Substitutions in a nanobody against a Streptomyces HEPN domain protein

The nanobody covered a largely helical surface of its target, the SAV-6107-like HEPN domain-containing protein from Streptomyces. One helix presented a hydrophobic patch of valine, tryptophan and methionine bordered by charged residues, and a second helix and the loop after it completed the site. All structures and binding effects described here came from computation rather than experiment.

Target sequence: MITTQSHRRLNRAQIRTDLCKAVDAYVLIPPIHETARLIARLTRHLTGLIRLTERQAAACAPESVDRWMRLASLERARVALGKRPEPDAEGAADHALTLYWALFELIDYLRDPT

Starting binder sequence: QVQLQESGGGLVQAGGSLRLSCAASGYPFGRISFAWYRQAPGKEREFVAAIDHASATNYADSVKGRFTISRDNAKNTVYLQMNSLKPEDTAVYYCAAILNIGGTRTWYWGQGTQVTVSS

A model of the two together, with the target as the first chain:
Amino acid sequence: MITTQSHRRLNRAQIRTDLCKAVDAYVLIPPIHETARLIARLTRHLTGLIRLTERQAAACAPESVDRWMRLASLERARVALGKRPEPDAEGAADHALTLYWALFELIDYLRDPT
Amino acid sequence: QVQLQESGGGLVQAGGSLRLSCAASGYPFGRISFAWYRQAPGKEREFVAAIDHASATNYADSVKGRFTISRDNAKNTVYLQMNSLKPEDTAVYYCAAILNIGGTRTWYWGQGTQVTVSS
């Protein structure tokens, strides 16, 4: 069922924690192995937010600004996912930052838990 | 909380140009998406152009190629450059700011500026 899968993928607190770690990676450029694990988590978060945002866009009126805004954000997020970073610690840190900006943009579409 | 101030409207002959401005305050400008809408007497308010926080743009078919929306983040201002104006473009033009706060989409509107295109 859709709701159970969607809830498990979209943990706002976990996403924000990993966003902070992406900023740290940009500043400190840790060993590539550490950043690669972070990239894997950021990629999973971004995939989940893309799916959520796609569903929201599909529910918007076809010519609405709300739909268009989501489609524009999705295009940028998909470009970020498709990038191939240089295979060294600096390339990994750059890619983590690329994913950071895409996540930072899409996380605003996630409703706050109440 | 967002305050919008439009300017640049006026009277212009067909074929002429105008540039509308919309100054925004009360929220971080770089996170705001903007749209221009217009309303002619006796008609519904209609979409003209939009620009998101990353400067992606969208235009109504009736204005494509003639109008350009842009933003200057340093001046906290959105512009609508209107070229090749037609009498059909006569309307009150409204700036709108669009925010997504906590999953809630909120729209703020300016008071509007009159554009009159004479034949």
């Amino acid at each position: 069922m859709i709701t159970t899968q969607s809830h498990r993928r979209l943990n706002r607190a976990q996403i924000r924690t990993d966003l902070c770690k992406a900023v740290d990676a940009y500043v400190l450029i840790p060993p590539i192995h550490e950043t690669a694990r972070l990239i894997a988590r950021l990629t999973r978060h971004l995939t989940g937010l893309i799916r959520l945002t796609e569903r929201q866009a599909a529910a918007c009126a076809p010519e609405s600004v709300d739909r268009w805004m989501r489609l524009a954000s999705l295009e940028r997020a998909r470009v970020a996912l498709g990038k191939r970073p240089e295979p060294d610690a600096e390339g990994a840190a750059d890619h983590a930052l690329t994913l950071y900006w895409a996540l930072f943009e899409l996380i605003d579409y996630l409703r706050d838990p109440t | 909380q967002v305050q919008l101030q439009e300017s640049g409207g006026g009277l212009v002959q067909a074929g002429g140009s105008l540039r509308l401005s919309c100054a925004a305050s009360g929220y971080p400008f770089g996170r705001i998406s903007f749209a221009w809408y217009r309303q002619a007497p006796g008609k519904e308010r209609e979409f003209v152009a939009a620009i998101d926080h990353a400067s992606a743009t969208n235009y109504a078919d009736s204005v494509k190629g003639r109008f350009t929306i842009s933003r200057d983040n340093a001046k906290n201002t959105v512009y609508l450059q209107m070229n090749s104006l037609k009498p059909e473009d006569t309307a009150v033009y409204y700036c709108a700011a669009i925010l997504n706060i906590g999953g809630t989409r909120t729209w703020y509107w300016g008071q509007g500026t009159q554009v009159t295109v004479s034949s």

Residues were numbered sequentially along each chain, not by an antibody scheme. Each mutant was built from and compared with the baseline, the best design up to that point.

The first mutant had tyrosine in place of Ala50, a CDR2 residue that rested against target Trp68. The substitution was predicted to be a large setback. No reliable binding arrangement emerged, possibly because the ring could not fit where a methyl group had been.

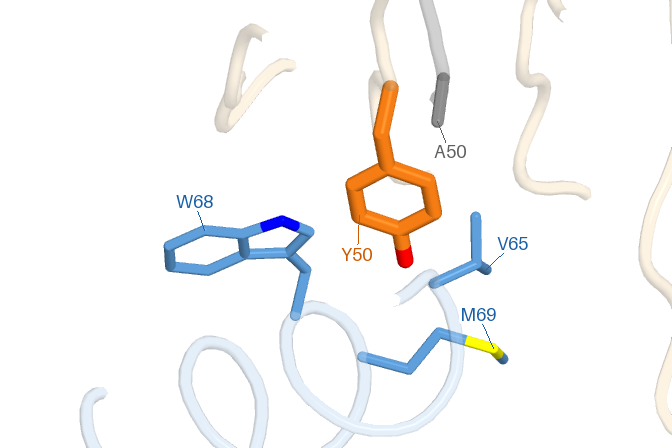
Tyrosine in place of Ala50 near target Val65, Trp68 and Met69, with the old side chain gray, the new one orange and target residues blue. Throughout, dashed lines are the polar contacts of just the one model drawn; the text counts only contacts that most of the models share.

A CDR3 mutant combined proline in place of Ile98 with leucine in place of Arg105. Both original residues touched target Met69, and the arginine also formed a salt bridge with target Asp66 while lying near target Arg70. With this pair, the modelled binder appeared to bind far less tightly. It could not be placed with confidence. Proline may have distorted the loop, but the effects of the two substitutions were not separated.

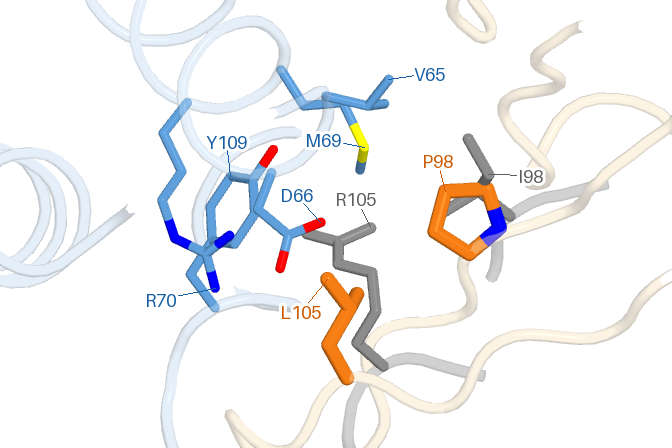
Proline in place of Ile98 and leucine in place of Arg105, near target Asp66, Met69 and Arg70.

Glutamate was tried in place of Asp52, which lay against target Trp68 and made a salt bridge from CDR2 to target Arg76. This binder was predicted to underperform the baseline by a wide margin. Its position on the target became uncertain. Since the charge was unchanged, the result suggested that the site was sensitive to a single extra methylene group.

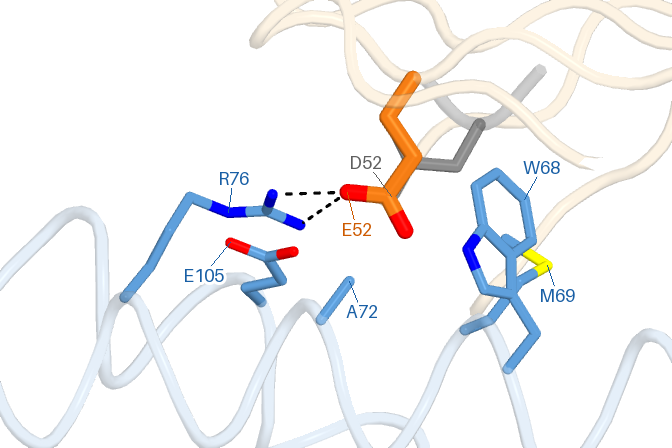
Glutamate in place of Asp52, near target Trp68, Ala72 and Arg76.

Another mutant carried histidine in place of Ile98, the CDR3 neighbor of target Met69. With histidine installed, the binder was expected to prove much inferior. No dependable complex was obtained. A flat, polar imidazole was probably a poor replacement for a branched hydrocarbon beside methionine.

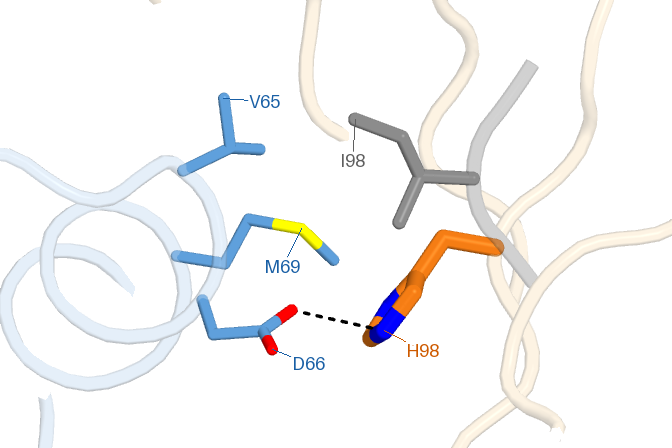
Histidine in place of Ile98, near target Val65, Asp66 and Met69.

Isoleucine in place of Asn58 was paired with asparagine in place of Gly103. Asn58 in CDR2 touched target Trp68, while Gly103 in CDR3 grazed target Asp108, Leu110 and Arg111. In the computed comparison, the pair was a large setback. The binding geometry was unresolved, so contacts could not show which substitution was responsible.

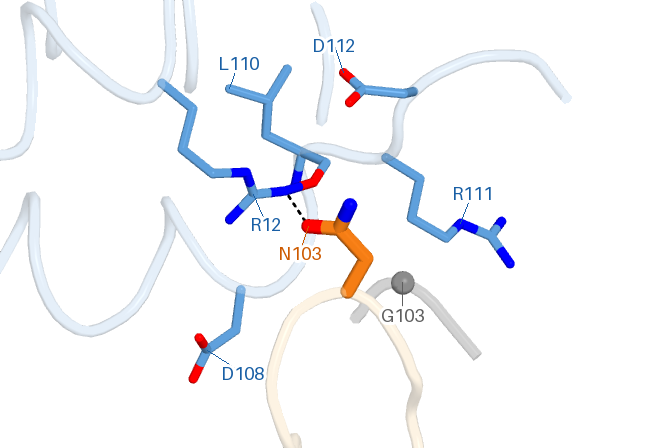
Asparagine in place of Gly103, near target Asp108, Leu110 and Arg111.

The next mutant had aspartate in place of Trp107, which covered target Val65, together with glutamate in place of Asp52, the partner of target Trp68 and Arg76. With both, the modelled binder appeared to hold the target far less tightly. It had no well-defined placement. The glutamate had been very damaging alone, so little could be inferred about Trp107.

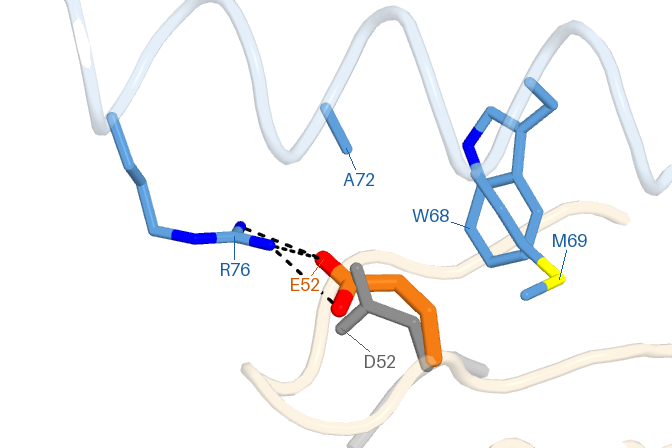
Glutamate in place of Asp52 in the double mutant, near target Trp68 and Arg76.

Lysine was introduced in place of Asn58, beside target Trp68. This binder was predicted to outbind the baseline, and the substitution was carried forward. Lys58 kept the tryptophan contact and added a salt bridge with target Glu63. Its long chain presumably let it lie along the ring while reaching the acidic residue in the adjoining loop.

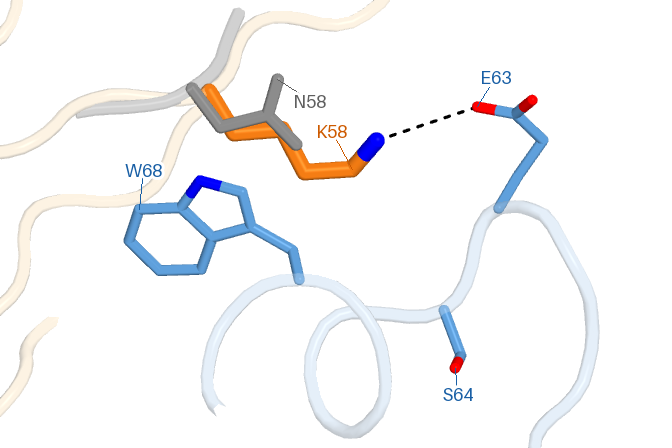
Lysine in place of Asn58, near target Glu63, Ser64 and Trp68.

Glutamate was then put in place of binder Arg105, which in this baseline touched target Met69 and sat close to the positive charge of target Arg70. With glutamate installed, the binder was expected to prove far superior, and it became the baseline. The new residue formed a salt bridge with Arg70, although it lay near the negative target Asp66. Elsewhere, binder Gly103 gained a backbone hydrogen bond with target Asp108, and binder Asn100 stopped packing against that residue. Turning repulsion from Arg70 into attraction probably outweighed the cost of approaching Asp66.

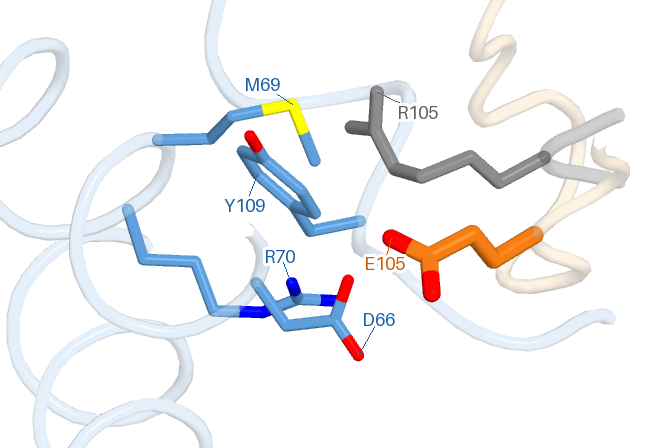
Glutamate in place of binder Arg105, near target Asp66, Met69 and Arg70.

A CDR1 mutant had leucine in place of Ile32 and asparagine in place of Ser33. Ile32 had no consistent contact with the target, and Ser33 only brushed target Met69. The pair was predicted to be an improvement, and both substitutions were kept. Asn33 packed against Met69, whereas Leu32 still made no lasting contact. The longer asparagine may have filled a gap, though an effect of leucine on loop shape could not be excluded.

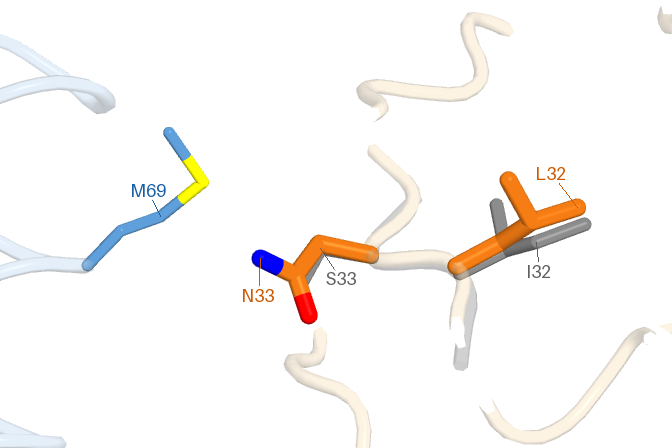
Leucine in place of Ile32 and asparagine in place of Ser33, shown with target Met69.

Phenylalanine was tested in place of Asp52, which still touched target Trp68 and paired with target Arg76. With phenylalanine, the modelled binder appeared to bind much less tightly. No credible bound structure resulted. The ring could not form the salt bridge and, like glutamate, was probably too large for the position.

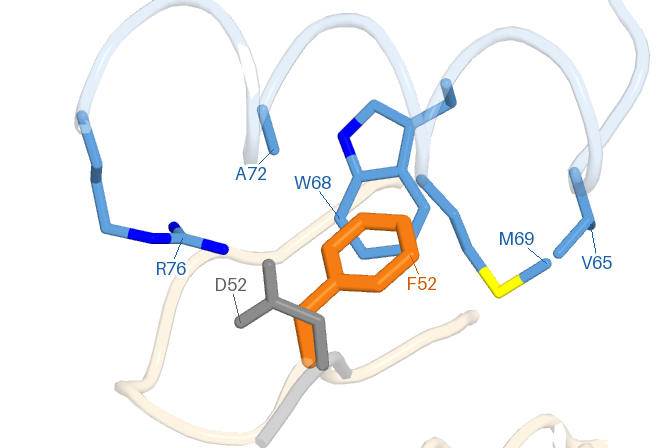
Phenylalanine in place of Asp52, overlaid on the baseline's pose near target Trp68, Ala72 and Arg76.

The following mutant had phenylalanine in place of Ile51, a CDR2 residue in marginal contact with target Trp68. This binder was predicted to underperform the baseline. Phe51 made the same marginal contact, so the interface offered no explanation.

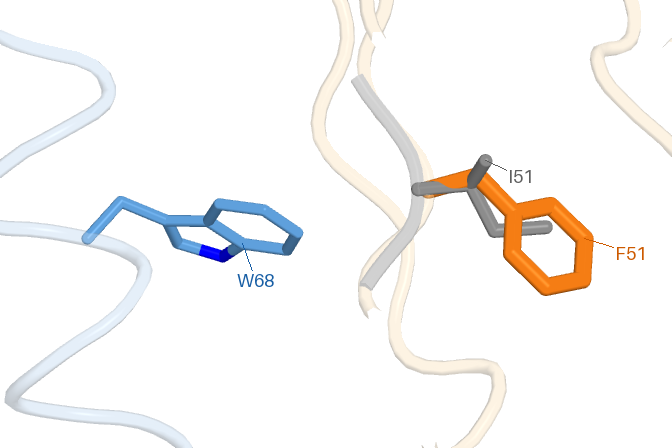
Phenylalanine in place of Ile51, shown with target Trp68.

Leucine in place of Ala50 was combined with methionine in place of Gly103. Ala50 sat against target Val65 and Trp68, and Gly103 made backbone hydrogen bonds with target Asp108 and Leu110. With both installed, the binder was expected to prove far inferior. Leu50 kept its contacts and also reached target Met69, while Met103 gave up the hydrogen bonds and touched target Gln56. Binder Lys58 lost its salt bridge, and binder Gly102 switched its backbone bond from target Asp112 to Asp108. Added bulk at either position may have shifted the loops away from their polar partners.

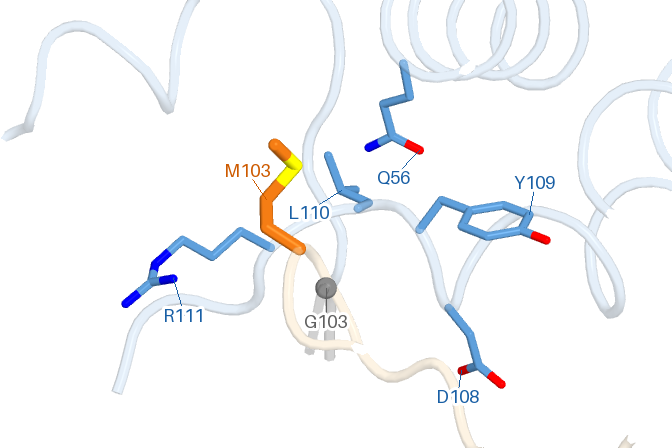
Methionine in place of Gly103, shown with target Gln56, Asp108 and Leu110.

Leucine was tried in place of Ile101, a CDR3 residue that skimmed target Asp108. By prediction, the substitution was a wash, and it was not kept. Leu101 was equally peripheral, which probably explained the tolerance. Binder Gly102 gained a backbone bond with Asp108, and binder Ala50 lost its packing with target Val65.

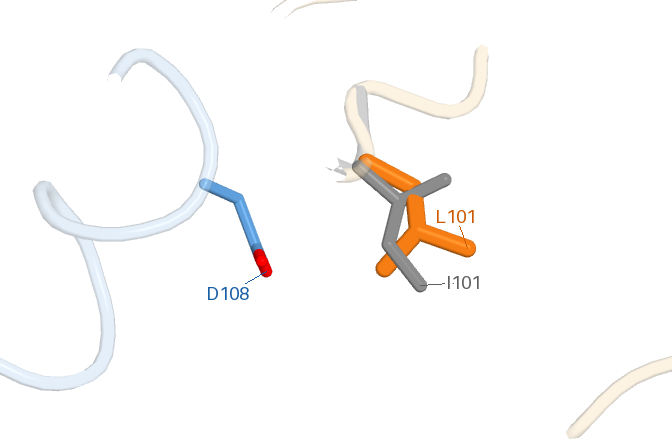
Leucine in place of Ile101, near target Asp108.

Glycine was put in place of Ala50, next to target Val65 and Trp68. With glycine, the modelled binder appeared to bind about as tightly, and alanine was retained. Gly50 only grazed Trp68. Taken with the tyrosine and leucine mutants, this suggested that small size mattered more here than the contacts of the methyl group.

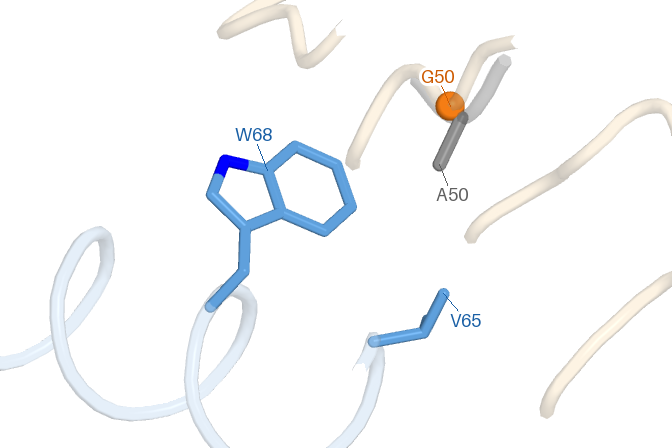
Glycine in place of Ala50, near target Val65 and Trp68.

Glutamine was introduced in place of Asn100, a CDR3 residue lying against target Tyr109. This binder was predicted to roughly match the baseline, which stayed unchanged. Gln100 kept that contact, packed against target Asp108 and hydrogen-bonded to its backbone, while binder Ala50 lost its packing with target Val65. The new contacts may have been offset by that loss or by the cost of ordering a longer side chain.

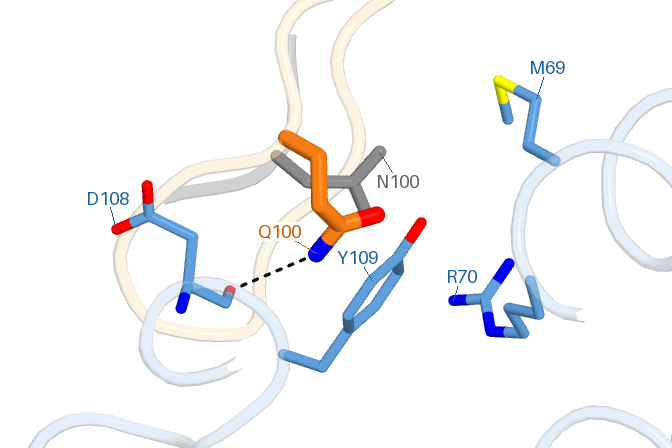
Glutamine in place of Asn100, near target Asp108 and Tyr109.

Arginine in place of binder Glu105 was paired with tyrosine in place of Trp107. The glutamate bridged to target Arg70 near target Asp66, and the tryptophan covered target Val65. With these installed, the binder was expected to prove much inferior. Arg105 formed a salt bridge with Asp66 but again faced Arg70, and Tyr107 made only glancing contact with Val65 and Asp66. Binder Ala50 also lost its packing with Val65, while binder Gly102 gained a backbone bond with target Asp108. The earlier single substitution at position 105 implicated the charge reversal, leaving the share of tyrosine unknown.

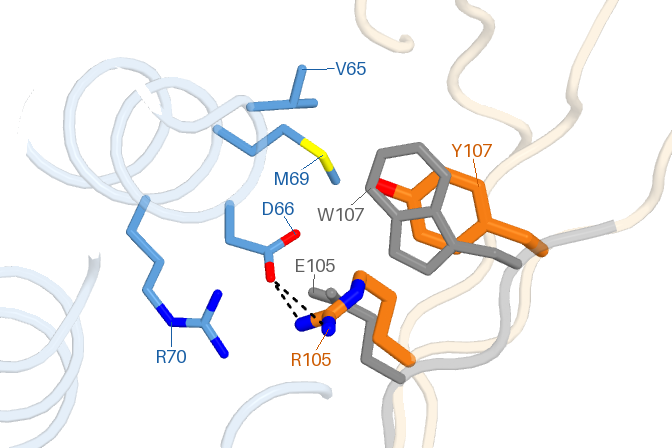
Arginine in place of binder Glu105 and tyrosine in place of Trp107, near target Val65, Asp66 and Arg70.

The best design overall carried Leu32, Asn33, Lys58 and Glu105. It was predicted to bind far better than the starting design, and its interface was modelled with confidence.

Final binder sequence: QVQLQESGGGLVQAGGSLRLSCAASGYPFGRLNFAWYRQAPGKEREFVAAIDHASATKYADSVKGRFTISRDNAKNTVYLQMNSLKPEDTAVYYCAAILNIGGTETWYWGQGTQVTVSS

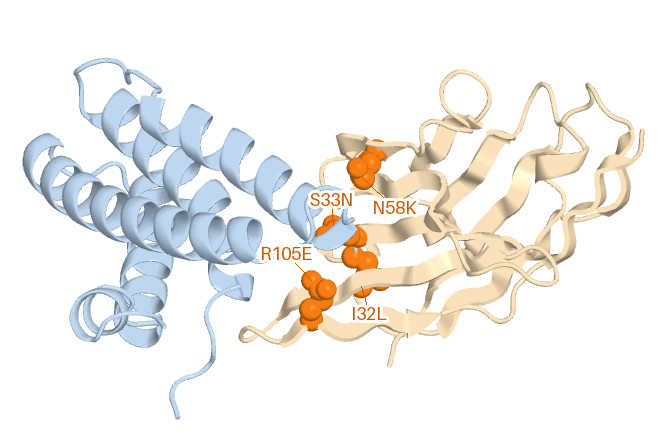
The whole final complex, with the target pale blue, the binder pale orange and the side chains that differ from the start as orange spheres.

Overall, the predictions favored a binder that covered target Val65, Trp68 and Met69 and complemented the charges around them. Binder Phe47 and Trp107 lay on the valine, Ala50, Asp52 and Lys58 on the tryptophan, and Asn33 and the hydrophobic Ile98 on the methionine. The preferred charges were glutamate at binder position 105 facing target Arg70, lysine at 58 facing target Glu63, and the short aspartate at 52 facing target Arg76. Binder position 50 accepted alanine or glycine, and glycines at 102 and 103 supplied backbone bonds to target Asp108, Leu110 and Asp112, while positions 100 and 101 tolerated conservative changes. The predictions disfavored bulk at binder position 50, phenylalanine at 51, larger residues at 52, histidine at 98 and arginine at 105. Replacing Gly103 or Trp107 also accompanied large predicted losses, but was tested only alongside other substitutions.